Biochemist: The target is Hepatitis A virus cellular receptor 1, from Prevotellaceae.

Target sequence: MKQISTLMAMMLVTLLSFTFTSCDEDSDIAYTLEGTWRGNMYVSSTYNGRTYDATYSEICFLRDPYTYSSGSGYWIDYYRNTGWGRNYVANHINWTVDNGTIAVYFVEEGTSVMIRDYRLNDNYFQGTIYHGTQMVDFSLTHVSSPNWNDFDYGWSYYGYSRAVTDSASVSERPVRFIRSK

Starting binder: GPHLEFTAAEAAARSAFRIERLRELQRDHPEVFADVRRLLAERGVTRDNPEADLLERAFRSLIARASPQQAYVLKRLADLDWDELEEVLASQ

The predicted pose of the binder on its target:
Amino acid sequence: MKQISTLMAMMLVTLLSFTFTSCDEDSDIAYTLEGTWRGNMYVSSTYNGRTYDATYSEICFLRDPYTYSSGSGYWIDYYRNTGWGRNYVANHINWTVDNGTIAVYFVEEGTSVMIRDYRLNDNYFQGTIYHGTQMVDFSLTHVSSPNWNDFDYGWSYYGYSRAVTDSASVSERPVRFIRSK
Amino acid sequence: GPHLEFTAAEAAARSAFRIERLRELQRDHPEVFADVRRLLAERGVTRDNPEADLLERAFRSLIARASPQQAYVLKRLADLDWDELEEVLASQ
């Protein structure tokens, strides 16, 4: 009996929280975006004059429960082979949903993309990703998360040892881009 | 144009789907769930006194001290309403 009344009170608080916020499509989009998505994002990387095509990416949108329409996360591009000692490029991301546009900032890369014209539910995420003049349509499915601690993010730990010894390498990291169709 | 696409069946299943994902995280990070249980008990946050401000301060405290992987799990738990949080923390 008491537990039913408490549950109803919690449900009412939850409903008031929705009506209290300027709860809009952006908050609902961010809530639905939460989690990990997998699919081909048409990413390539150029390293030492050679271009490698990622076969797929995994993207985690980790929604911040207190900002409602933004968060952090992870973006991993996977390759069949590479020239840089691992078969992926990993970035931390920060993202925001603003008036329907999903803006994604790649922390280690230092660049941003926009996602627009998308359809989204709990299992399906299809839309258009924009990077400068490049744009491509993508289709992703919701999947379980890998262990995000298994990745080396960016190239900061590969930071070329050049300060005290002869520097022989001119390449510091792959140059990542999205392939336009 | 509308971005969110749910059938009535999909809309009805949303809570159960997200709870099941949290149970996967419980298997992988039981220590985080134990820390949340402990902190709620220490702070006196209960079913009969579920003040949202106390709950938010508890989660902010845990997130501030957490590793990145633990913070991910904590943020998923902090995103739950009380009914969902109680269900996930009580199931064992």

Structural biologist: All structures and binding effects here are computed, not measured, with a model scoring each interface.

Biochemist: What does the binder replacement S67D do?

Structural biologist: S67 sits in a loop, with no stable target contact. Predicted binding is improved, and this design becomes the baseline. D67 hydrogen-bonds to target N149, while binder P68 gains contacts with target Y74 and W148. The carboxylate probably anchors the loop, helping its neighbour settle.

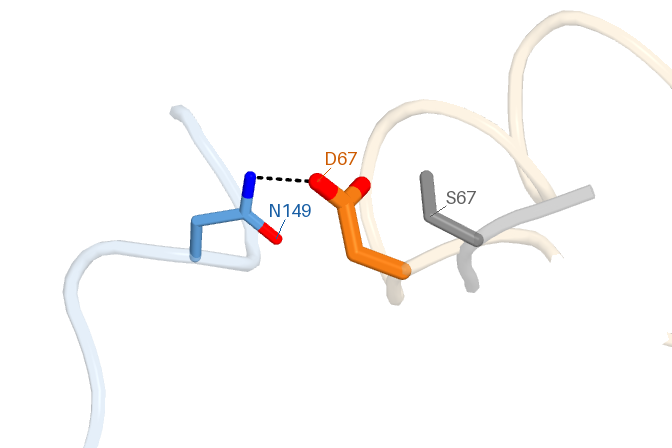
S67D beside target N149, with the old side chain gray, the new one orange and target residues blue. Throughout, dashed lines are the polar contacts of just the one model drawn; the text counts only contacts that most of the models share.

Biochemist: And L77F, in helix 4?

Structural biologist: L77 has no lasting target contact. Predicted affinity decreases sharply, and no reliable binding pose emerges. Contacts don't explain this; perhaps the ring disturbs the binder's own packing.

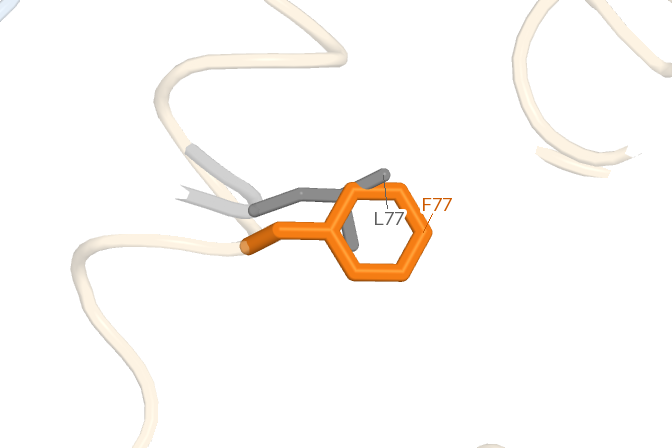
L77F overlaid on the baseline pose, with no target residue close enough to draw.

Biochemist: What about A71I together with L77F?

Structural biologist: A71, in the same helix, only grazes target L62. The pair is far inferior by the score and cannot be placed with confidence. L77F alone does likewise, so isoleucine's effect is unknown.

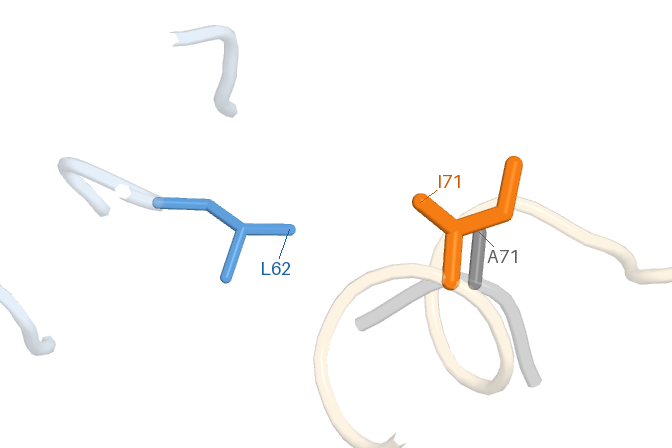
A71I overlaid on the baseline pose, near target L62.

Biochemist: How does Q69A fare?

Structural biologist: Q69, early in helix 4, rests against target N147 and hydrogen-bonds to the backbone of W148, while its own backbone bonds to N149. The replacement is predicted to weaken binding greatly, leaving the pose uncertain. Alanine presumably lacks the reach and the amide needed here.

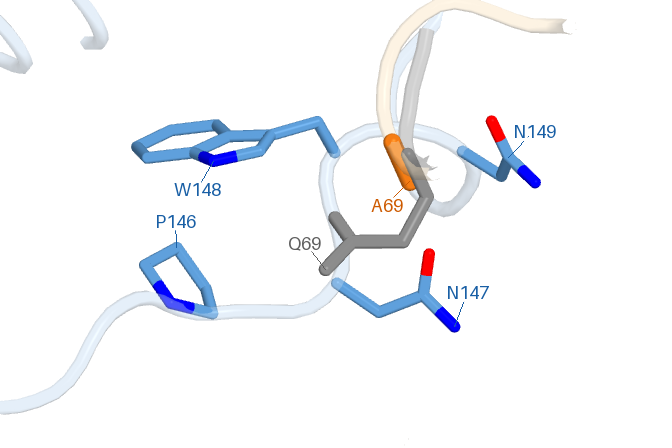
Q69A overlaid on the baseline pose, beside target N147, W148 and N149.

Biochemist: What happens with L4Y and D79I?

Structural biologist: L4, in the opening loop, nestles among target D28, I29, T32 and L120; D79, in helix 4, forms a salt bridge with target R63. Predicted binding is much reduced, with no dependable pose. Tyrosine may crowd its site, or isoleucine may leave R63 without a polar partner.

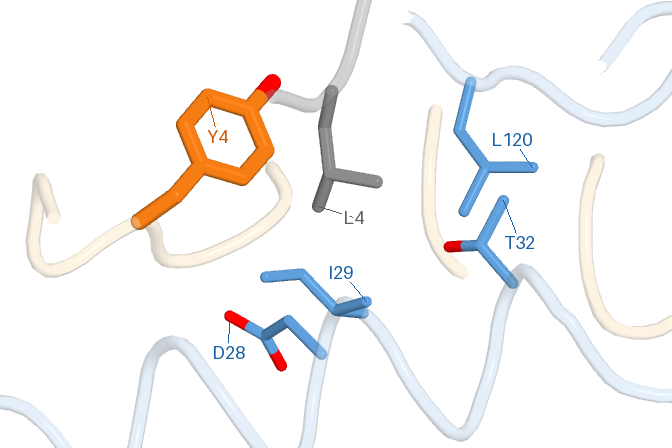
L4Y overlaid on the baseline pose, among target D28, I29, T32 and L120.

Biochemist: And H3F with A78Q?

Structural biologist: Loop residue H3 touches target I29 and Y118 and hydrogen-bonds to the latter's backbone; A78, in helix 4, meets target P65. Predicted affinity decreases steeply, and the placement is unreliable. Phenylalanine cannot make histidine's side-chain hydrogen bond, and glutamine may be too large, so either could be responsible.

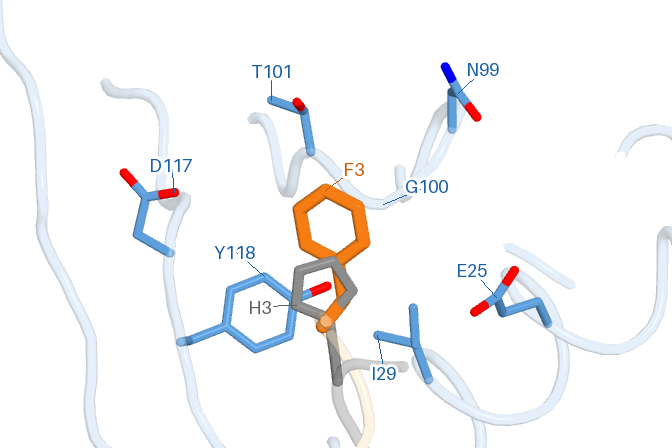
H3F with target residues including E25, I29 and Y118.

Biochemist: What about the neighbouring replacements P68M and Q69T?

Structural biologist: P68 lies against target Y74 and W148, and Q69 holds target N147 through N149. This design is far inferior by the score, without a credible pose. Losing proline may loosen the start of helix 4, and threonine, like alanine, may be too short at 69.

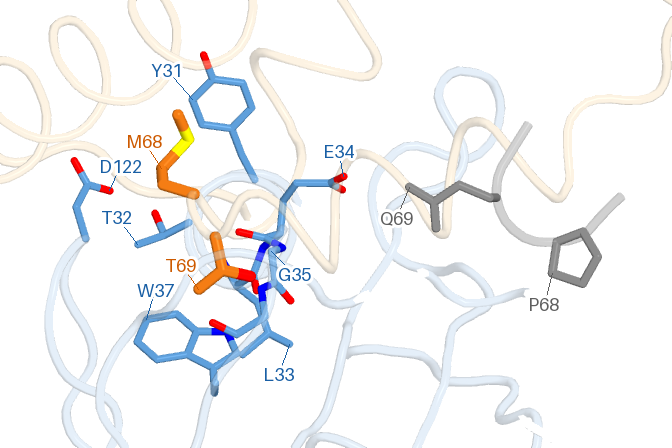
P68M and Q69T overlaid on the baseline pose, with target Y31 through W37 and D122.

Biochemist: How do D67L and L85Y compare with the baseline?

Structural biologist: D67 hydrogen-bonds to target N149; L85, in helix 5, has no consistent target contact. Together the replacements are predicted to weaken binding severely, and the pose is unresolved. Leucine cannot keep that hydrogen bond, a plausible cause, although Y85 may contribute.

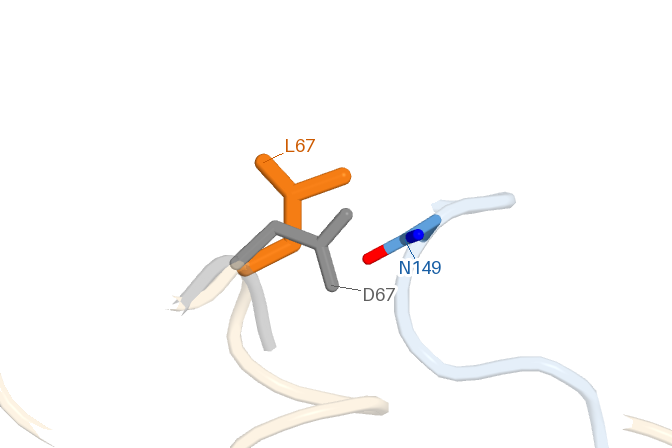
D67L overlaid on the baseline pose, beside target N149.

Biochemist: And Q69A combined with D79S?

Structural biologist: Q69 engages target N147 through N149, and D79 pairs with target R63. Predicted binding is greatly reduced, with no trustworthy pose. Q69A alone is enough for that, so this says little about serine.

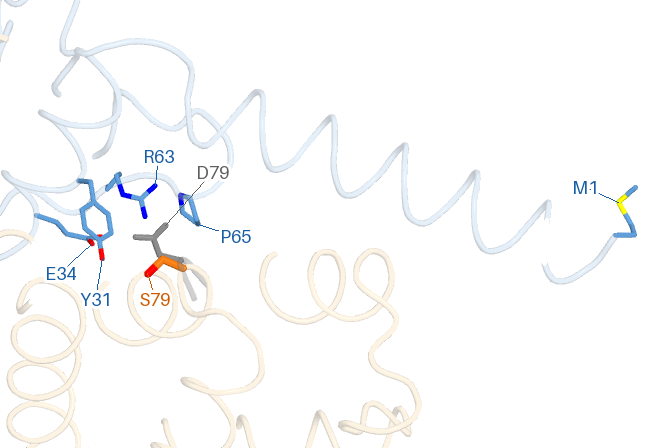
D79S with target residues including E34, R63 and P65.

Biochemist: What comes of E56Y with Y72H?

Structural biologist: E56, in helix 3, leans on target Y66. Y72, in helix 4, fits against target C60, L62, S145 and W148 and hydrogen-bonds to S145. Predicted affinity decreases markedly, and no convincing pose appears. Histidine may be too small and polar for that largely hydrophobic patch, but its effect cannot be separated from that of E56Y.

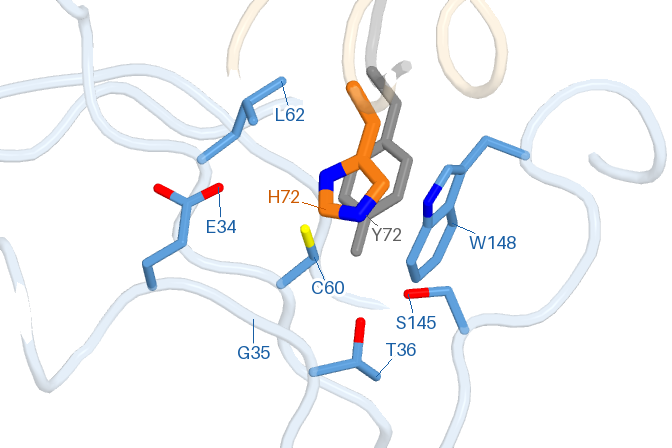
Y72H overlaid on the baseline pose, near target C60, L62, S145 and W148.

Biochemist: What do L55I and D79N do?

Structural biologist: L55, in helix 3, brushes target Y66, and D79 has its salt bridge to target R63. Predicted affinity increases, and both replacements enter the baseline. I55 remains a marginal contact. N79 hydrogen-bonds to target E34 and to R63's side chain and backbone, and binder R18 gains a salt bridge with E34. An amide both donates and accepts hydrogen bonds and avoids repelling E34, making N79 the likelier cause, though neither replacement is isolated.

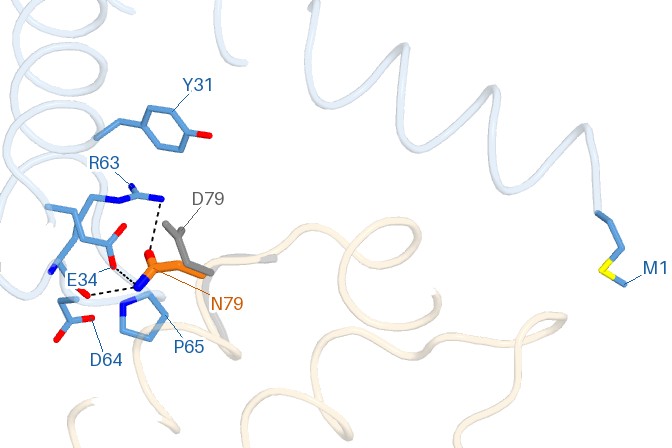
D79N with target residues including E34, R63 and P65.

Biochemist: How about G1S with F17R?

Structural biologist: G1, at the binder's tip, hydrogen-bonds through its backbone to target E25; F17, in helix 1, has no persistent target contact in the baseline. This design is superior by the score and becomes the baseline. S1 hydrogen-bonds to E25, R17 forms a salt bridge with target D122, and binder R21 gains a hydrogen bond to target N123, although binder D67 and P68 lose some contacts. A positive charge plausibly suits the acidic D122 better than a phenyl ring does, but serine may share the credit.

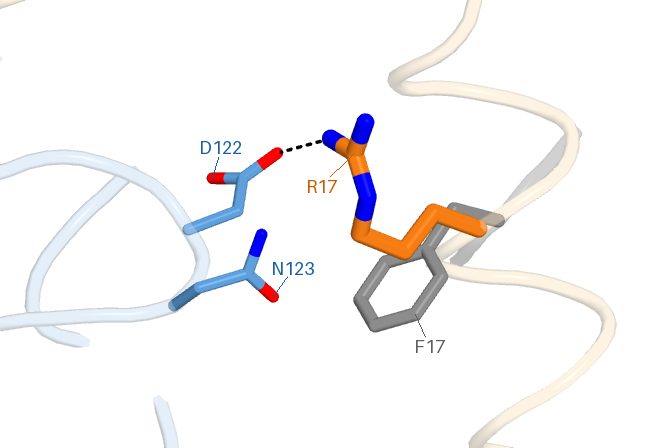
F17R beside target D122 and N123.

Biochemist: What is the effect of R18Y and N79Y?

Structural biologist: R18, in helix 1, hydrogen-bonds to target Y31 and pairs with E34, while N79 links target E34 and R63. Predicted binding is strongly reduced. The binder shifts: Y18 only skims E34, Y79 contacts Y31 and R63 but no longer E34, and binder R21 loses its hydrogen bonds to target D122 and N123. Depriving E34 of two polar partners is a likely cause, and either ring could force the shift.

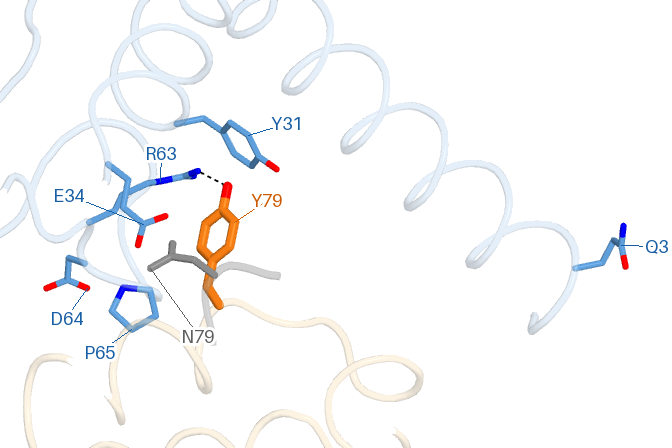
N79Y with target residues including Y31, E34 and R63.

Biochemist: And L4A with A78G?

Structural biologist: L4 occupies the site formed by target D28, I29, T32 and L120, and A78 rests on target P65. By the score, this design is far inferior. The pose moves, A4 keeps no regular contact, G78 hardly reaches P65, and binder H3 lets go of target I29 and Y118. Trimming leucine probably unseats the opening loop, while glycine may also destabilize helix 4.

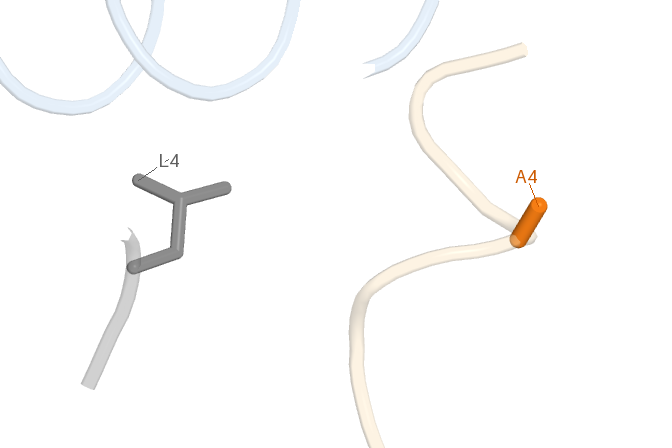
L4A with the baseline binder overlaid on the new pose, and no target residue close enough to draw.

Biochemist: What does A71E do?

Structural biologist: A71 makes no sustained target contact in this baseline. Predicted binding is essentially unchanged, so alanine stays. E71 hydrogen-bonds to target Y74, and binder R18 gains a salt bridge to target D122 but loses its hydrogen bond to target Y31. The gains and losses may cancel, or the new bond may merely repay the cost of removing water from glutamate.

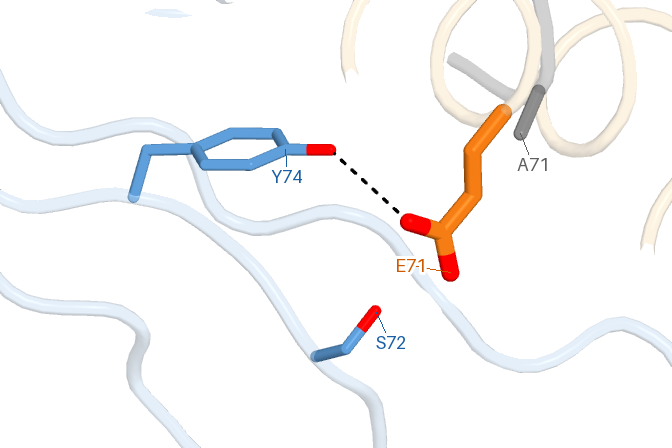
A71E beside target S72 and Y74.

Biochemist: How does F59V with N79D fare?

Structural biologist: F59, in helix 3, lightly touches target Y66, and N79 hydrogen-bonds to target E34 and R63. The pair is predicted to weaken binding substantially, with the pose left in doubt. Restoring a negative charge near E34 may be unfavorable, consistent with the earlier gain involving D79N, but valine could also leave a gap within the binder.

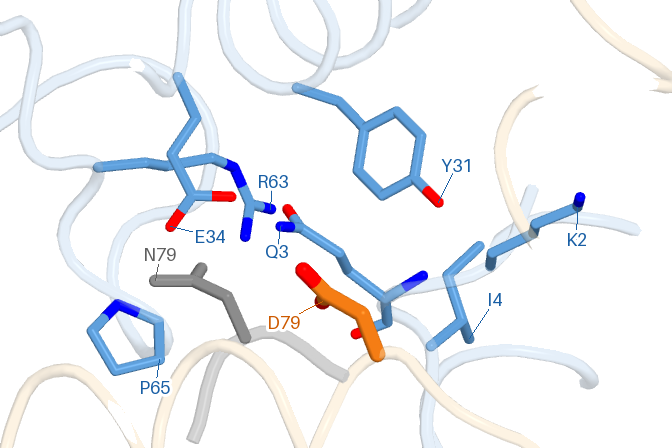
N79D overlaid on the baseline pose, near target E34, R63 and P65.

Biochemist: Which design is best overall?

Structural biologist: The one carrying G1S, F17R, L55I, S67D and D79N. It is far superior to the start by the score, and its interface is predicted with confidence.

Final binder: SPHLEFTAAEAAARSARRIERLRELQRDHPEVFADVRRLLAERGVTRDNPEADLIERAFRSLIARADPQQAYVLKRLANLDWDELEEVLASQ

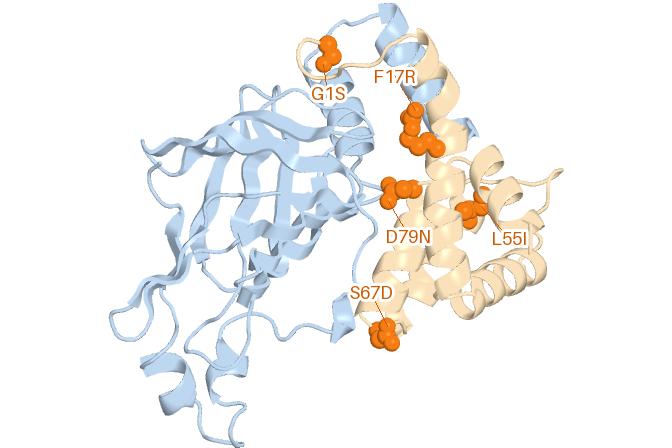
The whole final complex, with the target pale blue, the binder pale orange and side chains that differ from the start as orange spheres.

Biochemist: So what does this target want from a binder?

Structural biologist: The predictions favor hydrogen-bonding partners for target W148 and N149: aspartate at binder position 67 and glutamine at 69, each supported by a single replacement. Paired replacements suggest a neutral amide at 79, between target E34 and R63, and arginines at 17 and 18 facing target D122 and E34, acids that binder R14 and R76 also engage.

For packing, they favor histidine at 3 and leucine at 4 against target I29 and its neighbours, tyrosine at 72 against target L62 and W148, and a small alanine at 78 against target P65, though these too are inferred from pairs. They argue against phenylalanine at 77 and a shorter side chain at 69, and more tentatively against resizing 4 or 78, a hydrophobic residue at 67, or an acidic or bulky one at 79. An extra hydrogen bond, as at 71, need not improve predicted binding.